Engineer: The target is a bacterial nuclear transport factor 2 family protein: MDPSNQGVKPKLDGLITEFFRAVSFETGGVPPYETIRDLFIERALLIKNVGTTPEISSVDEFIRPREALVRSGTLARFHEAEVSESTLIFGNVAHRFSAYTKSGTSSGIAFEARGMITTQFINTPAGWKMSAMA

The starting nanobody, numbered sequentially along its chain, is: QVQLQESGGGLVQAGGSLRLSCAASGSNIEFNTVGWYRQAPGKQREFVAISGDTTIKYAGSVKGRFTISRDNAKNTVYLQMNSLEPEDTAVYYCNVIYDIINYWGQGTQVTVSA

Folding the sequences together gives this model.
Amino acid sequence: MDPSNQGVKPKLDGLITEFFRAVSFETGGVPPYETIRDLFIERALLIKNVGTTPEISSVDEFIRPREALVRSGTLARFHEAEVSESTLIFGNVAHRFSAYTKSGTSSGIAFEARGMITTQFINTPAGWKMSAMA
Amino acid sequence: QVQLQESGGGLVQAGGSLRLSCAASGSNIEFNTVGWYRQAPGKQREFVAISGDTTIKYAGSVKGRFTISRDNAKNTVYLQMNSLEPEDTAVYYCNVIYDIINYWGQGTQVTVSA
Repeated sequence: MDPSNQGVKPKLDGLITEFFRAVSFETGGVPPYETIRDLFIERALLIKNVGTTPEISSVDEFIRPREALVRSGTLARFHEAEVSESTLIFGNVAHRFSAYTKSGTSSGIAFEARGMITTQFINTPAGWKMSAMA
Repeated sequence: QVQLQESGGGLVQAGGSLRLSCAASGSNIEFNTVGWYRQAPGKQREFVAISGDTTIKYAGSVKGRFTISRDNAKNTVYLQMNSLEPEDTAVYYCNVIYDIINYWGQGTQVTVSA
């Protein structure tokens, strides 16, 4: 095993942990959505492909609708967490396949959901960043 | 886009049974929270039943009489209503929370006569 790869995994773990922390908040709180921008490259894609048609977003297109829902009180609580993962690293690129759970309150209704996320990472002059999450 | 279509409502005598169906399109209901709500004339919409990832919950007034279930292959949610009482008269609405957005059906009328 390349010693540099051993140091890389914790950095990738940190990016994912920070992403889930940044989208999560308790009732009465405000999620720090702005911190998400620093986790991604400028032209990163966030893709939601859980329906019949893929929804492809920039980081801003992911953030701004959620900010509006929190500000209006429509989304009153949200928690998202990784429960398991498999990560592959080669040089300056990496791939992660994660199982996650999410829960929250939307328009006064409590909800739960599960799913899978695939994440792509690249190493940049500013360090490791996410380039895509689907 | 997510669309929900309720069916199965109607007029029934007290003590009778009905089964409501909610066909979903535009999303897969598997792994998502689904539920049933009802609204009687002049009242606010109230919770009836909800099915999440690992939990199923009922309003106290319907517990033991109503059962929420789903058929993931048909992308359909059901509400089996037994031992119906006149106070169960309402428009019943199906709900799915997809991502972080609530989606609602148009409702189906249930009328329980004495």

Analyst: Every structure and outcome here is predicted, and none comes from measurement.

Engineer: Binder N102, in CDR3, hydrogen-bonds to the side chain and backbone of target S106. What does N102S do?

Analyst: The design ranks about the same, so the start remains the running best. Serine only grazes target S106, S107 and I109, which suggests those hydrogen bonds add little.

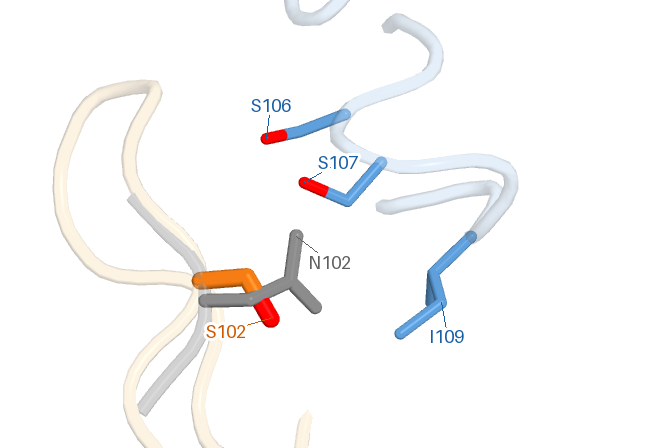
N102S is shown with the old side chain gray, the new one orange, and target S106, S107 and I109 blue. Dashes in these pictures mark polar contacts in a single prediction; the discussion ignores those that don't recur across predictions.

Engineer: In CDR1, T33 rests against target F111 and bonds to the backbone of E112 through both its backbone and its hydroxyl. What about T33N?

Analyst: Predicted affinity falls. Asparagine keeps the F111 contact and a side-chain bond, but the backbone pairing goes, as does binder D53's bond to target E112. Threonine's branched shape probably suits pairing with this strand.

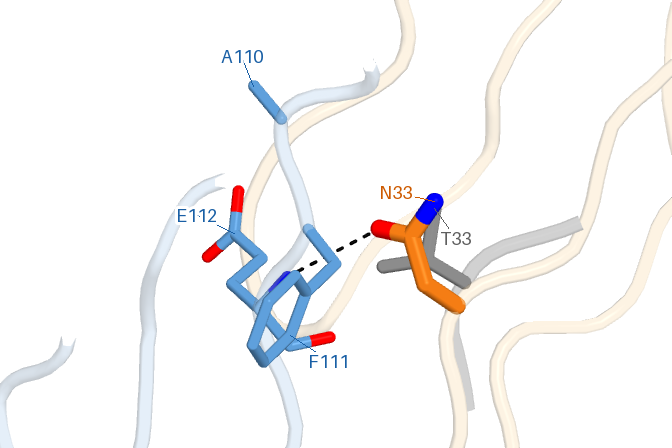
T33N appears beside target A110, F111 and E112.

Engineer: How do N95F and I101T fare together? Binder N95 hardly reaches target I109, while I101 leans on target L69.

Analyst: Predicted affinity is essentially unchanged, and neither is kept. Phenylalanine meets I109 and binder N102 settles against target S106, but threonine loses L69. Gains and losses may cancel.

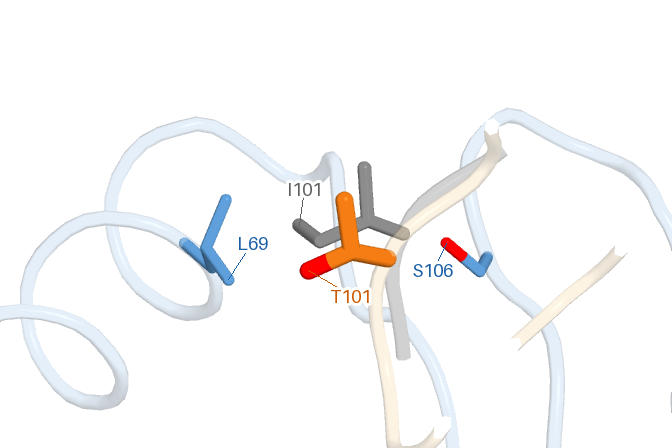
I101T is drawn with target L69 and S106.

Engineer: Suppose T33H replaces the threonine paired with target E112, and T55R replaces a CDR2 residue that just brushes E112.

Analyst: The modelled interface deteriorates. Arginine makes a backbone hydrogen bond with E112, while histidine still touches target F111 but loses both bonds to E112. That loss is a plausible cause, though the changes aren't separated.

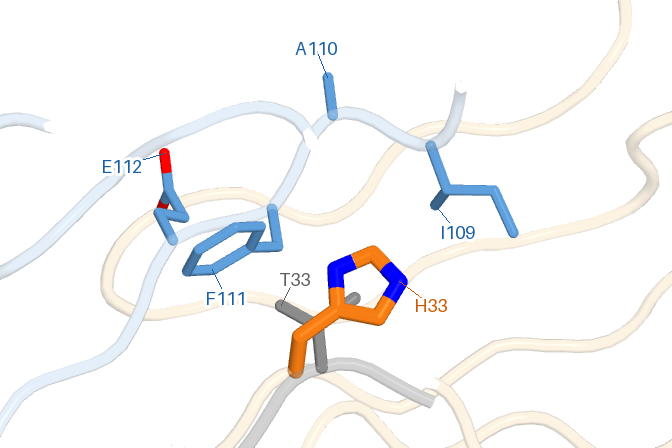
T33H is shown with target I109, A110, F111 and E112.

Engineer: And combining T33N with N102S, at the positions bonded to target E112 and S106?

Analyst: That design ranks far lower, with no reliable placement on the target. There are therefore no contacts to explain why the pair fares worse than either change alone.

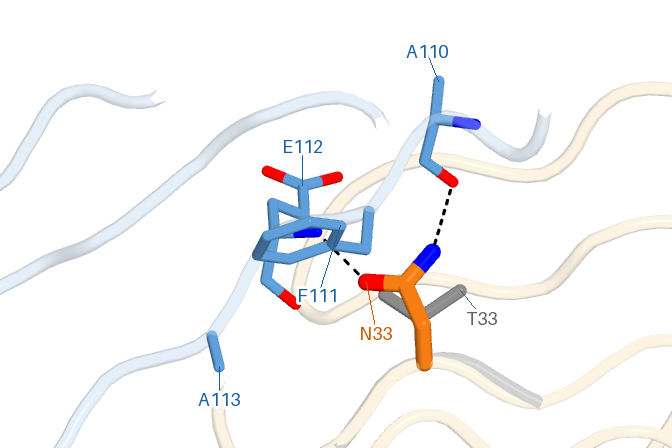
T33N is pictured with target A110, F111, E112 and A113.

Engineer: Binder I100 nestles among target L69, L75 and F78, with a backbone bond to S106. What happens with I100V?

Analyst: It is predicted to strengthen binding and becomes the running best. Valine keeps L75, F78 and the S106 bond, and trades L69 for target F111. The smaller side chain may sit more comfortably in this hydrophobic patch.

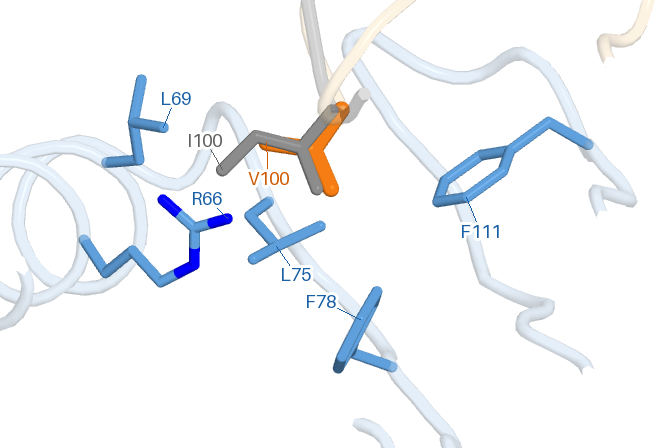
I100V appears among target R66, L69, L75, F78 and F111.

Engineer: Binder Y98 lies against target V50. What does Y98D bring?

Analyst: The ranking holds level, so tyrosine stays. Aspartate forms a salt bridge with target K48, but binder D99 loses its own, and binder D53 stops packing against target R114. The bridge seems merely to move between neighbours.

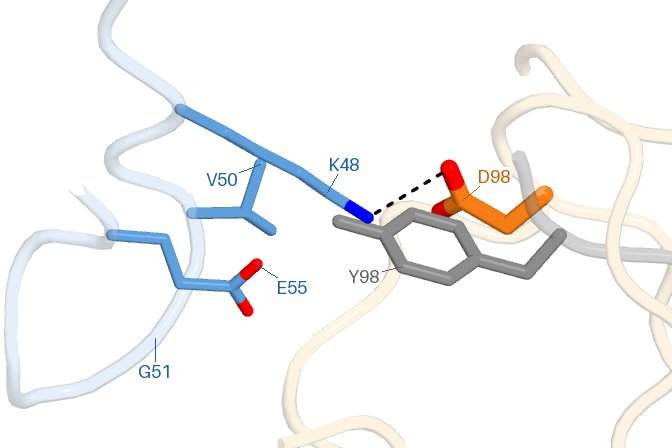
Y98D is drawn with target K48, V50, G51 and E55.

Engineer: What about N32V with I97Y? Binder N32 skims target E112 and A113, and I97 presses against target I109 and F111.

Analyst: The pair is computed to be strongly unfavorable, and no dependable binding arrangement emerges. Tyrosine may be too bulky for that spot, but N32V could also contribute.

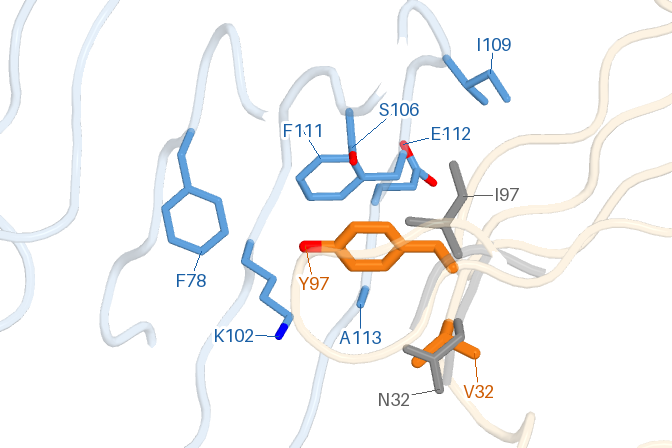
I97Y and N32V are shown with target residues including I109, F111, E112 and A113.

Engineer: Binder G26 scarcely meets target G51, while D99 forms salt bridges with target K48 and R66. How do G26F and D99S fare?

Analyst: They are predicted to weaken binding. Phenylalanine reaches target V50, and binder S27 gains a backbone bond to it, but serine offers only a hydrogen bond to K48. Losing the charge probably outweighs those gains.

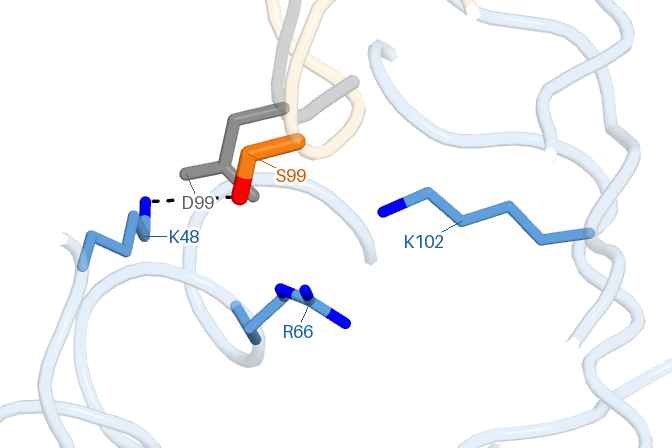
D99S appears with target K48, R66 and K102.

Engineer: Consider T33K with T55K, where one threonine bonds to target E112 and the other only grazes it.

Analyst: Predicted affinity falls sharply, and the nanobody has no trustworthy placement. Lysines might seem to complement a glutamate, but T33 bonds to its backbone, a role that charge probably cannot replace. T55K's share is unknown.

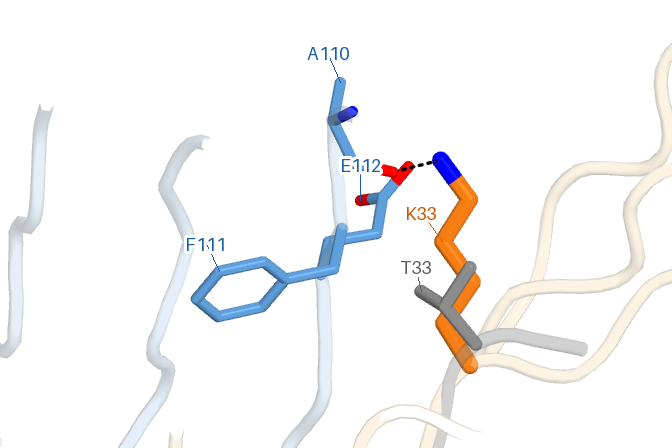
T33K is pictured beside target A110, F111 and E112.

Engineer: What of G26M and N102V, replacing the glycine near target G51 and the asparagine bonded to target S106?

Analyst: The modelled interface improves, and both join I100V in the running best. V102 packs against target S106 and I109, while methionine lightly brushes target V50 and G51. Binder S27 again pairs with V50, and binder V100 loses target F111. Either the nonpolar packing or the backbone bond could explain the gain.

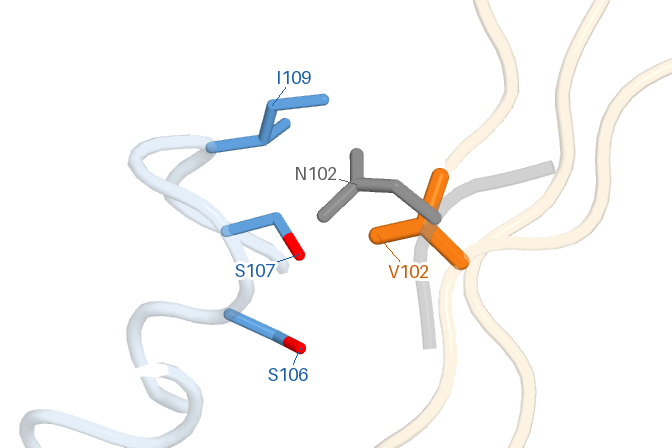
N102V is drawn with target S106, S107 and I109.

Engineer: Binder V100 now touches target R66, L75 and F78 and still bonds to S106. How does V100L compare?

Analyst: It ranks lower. Leucine adds target L69 and binder S27 bonds further to target V50, but binder D99 loses its bridge to target K102. Leucine and isoleucine both reach L69 yet trail valine, so compactness appears to matter more than reach.

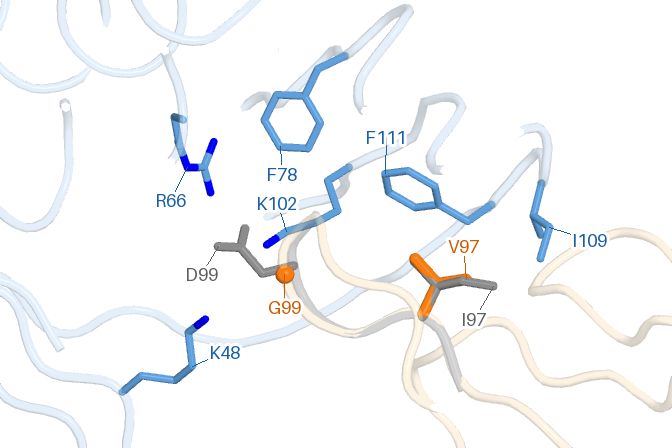
V100L appears among target R66, L69, L75, F78 and F111.

Engineer: Binder I97 covers target I109 and F111, and D99 bridges to target K48, R66 and K102. What follows from I97V with D99G?

Analyst: The modelled interface deteriorates badly. Valine retains only F111, and glycine makes no salt bridges. Lost charge pairing would fit the D99S design too, although reduced packing and a floppier loop may contribute.

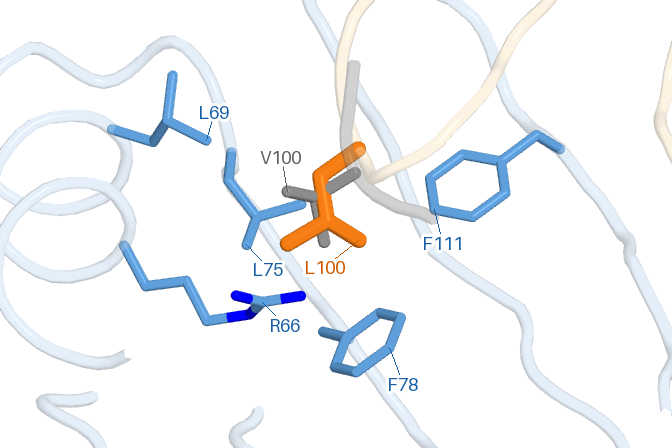
D99G and I97V are shown with target K48, R66, F78, K102, I109 and F111.

Engineer: What does T33E alone do to the position lying along target F111 and E112?

Analyst: It is predicted to weaken binding greatly. Glutamate touches both and bonds to E112's backbone, but the backbone pairing disappears, along with binder D53's contacts to E112. Repulsion between the nearby glutamates probably compounds the loss of threonine.

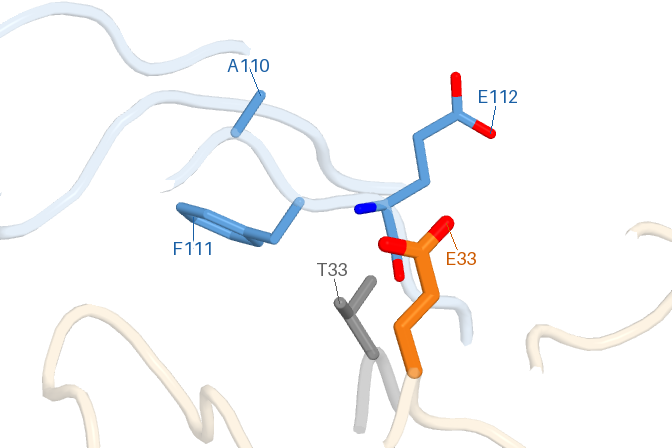
T33E is drawn beside target A110, F111 and E112.

Engineer: Binder F31 lies against target R114 and pairs with its backbone, while G52 hardly contacts target E112. How about F31Y with G52F?

Analyst: Predicted affinity rises, making this the running best. Tyrosine preserves the R114 contacts, and F52 covers target E112 and A113, although binder D53 gives up its E112 contacts and its packing on R114. The added ring at 52 may drive the gain, but neither change is isolated.

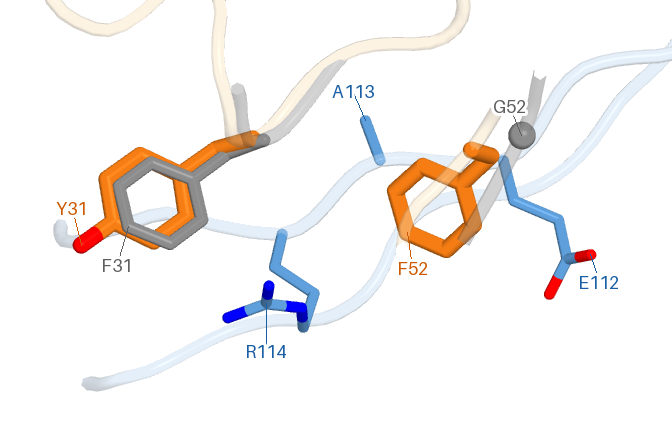
F31Y and G52F appear with target E112, A113 and R114.

Engineer: Which design is best overall?

Analyst: The one carrying G26M, F31Y, G52F, I100V and N102V, which ranks far higher than the start and has a confidently predicted interface: QVQLQESGGGLVQAGGSLRLSCAASMSNIEYNTVGWYRQAPGKQREFVAISFDTTIKYAGSVKGRFTISRDNAKNTVYLQMNSLEPEDTAVYYCNVIYDVIVYWGQGTQVTVSA

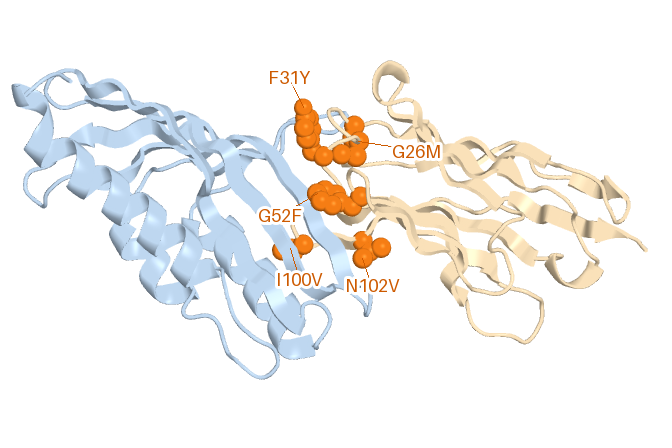
The whole final complex shows the target pale blue, the binder pale orange, and side chains differing from the start as orange spheres.

Engineer: So what does this target want from a binder?

Analyst: The predictions favor backbone pairing, from binder positions 31 and 33 to target R114 and E112, and from binder S27 to target V50. Position 33 prefers threonine to every replacement tried. Aspartate at 99 suits the target's positive cluster of K48, R66 and K102, and compact valine at 100 suits the patch around target L75 and F78.

They also favor nonpolar cover for target I109, supplied by binder I97, V102 and the framework's Y37 and W104, plus aromatic rings at 31 and 52. The gains involving 26, 31, 52 and 102 come only from paired changes.

The predictions argue against replacing T33, especially with an acid, or enlarging V100. On paired evidence, they also discourage removing D99's charge or resizing I97.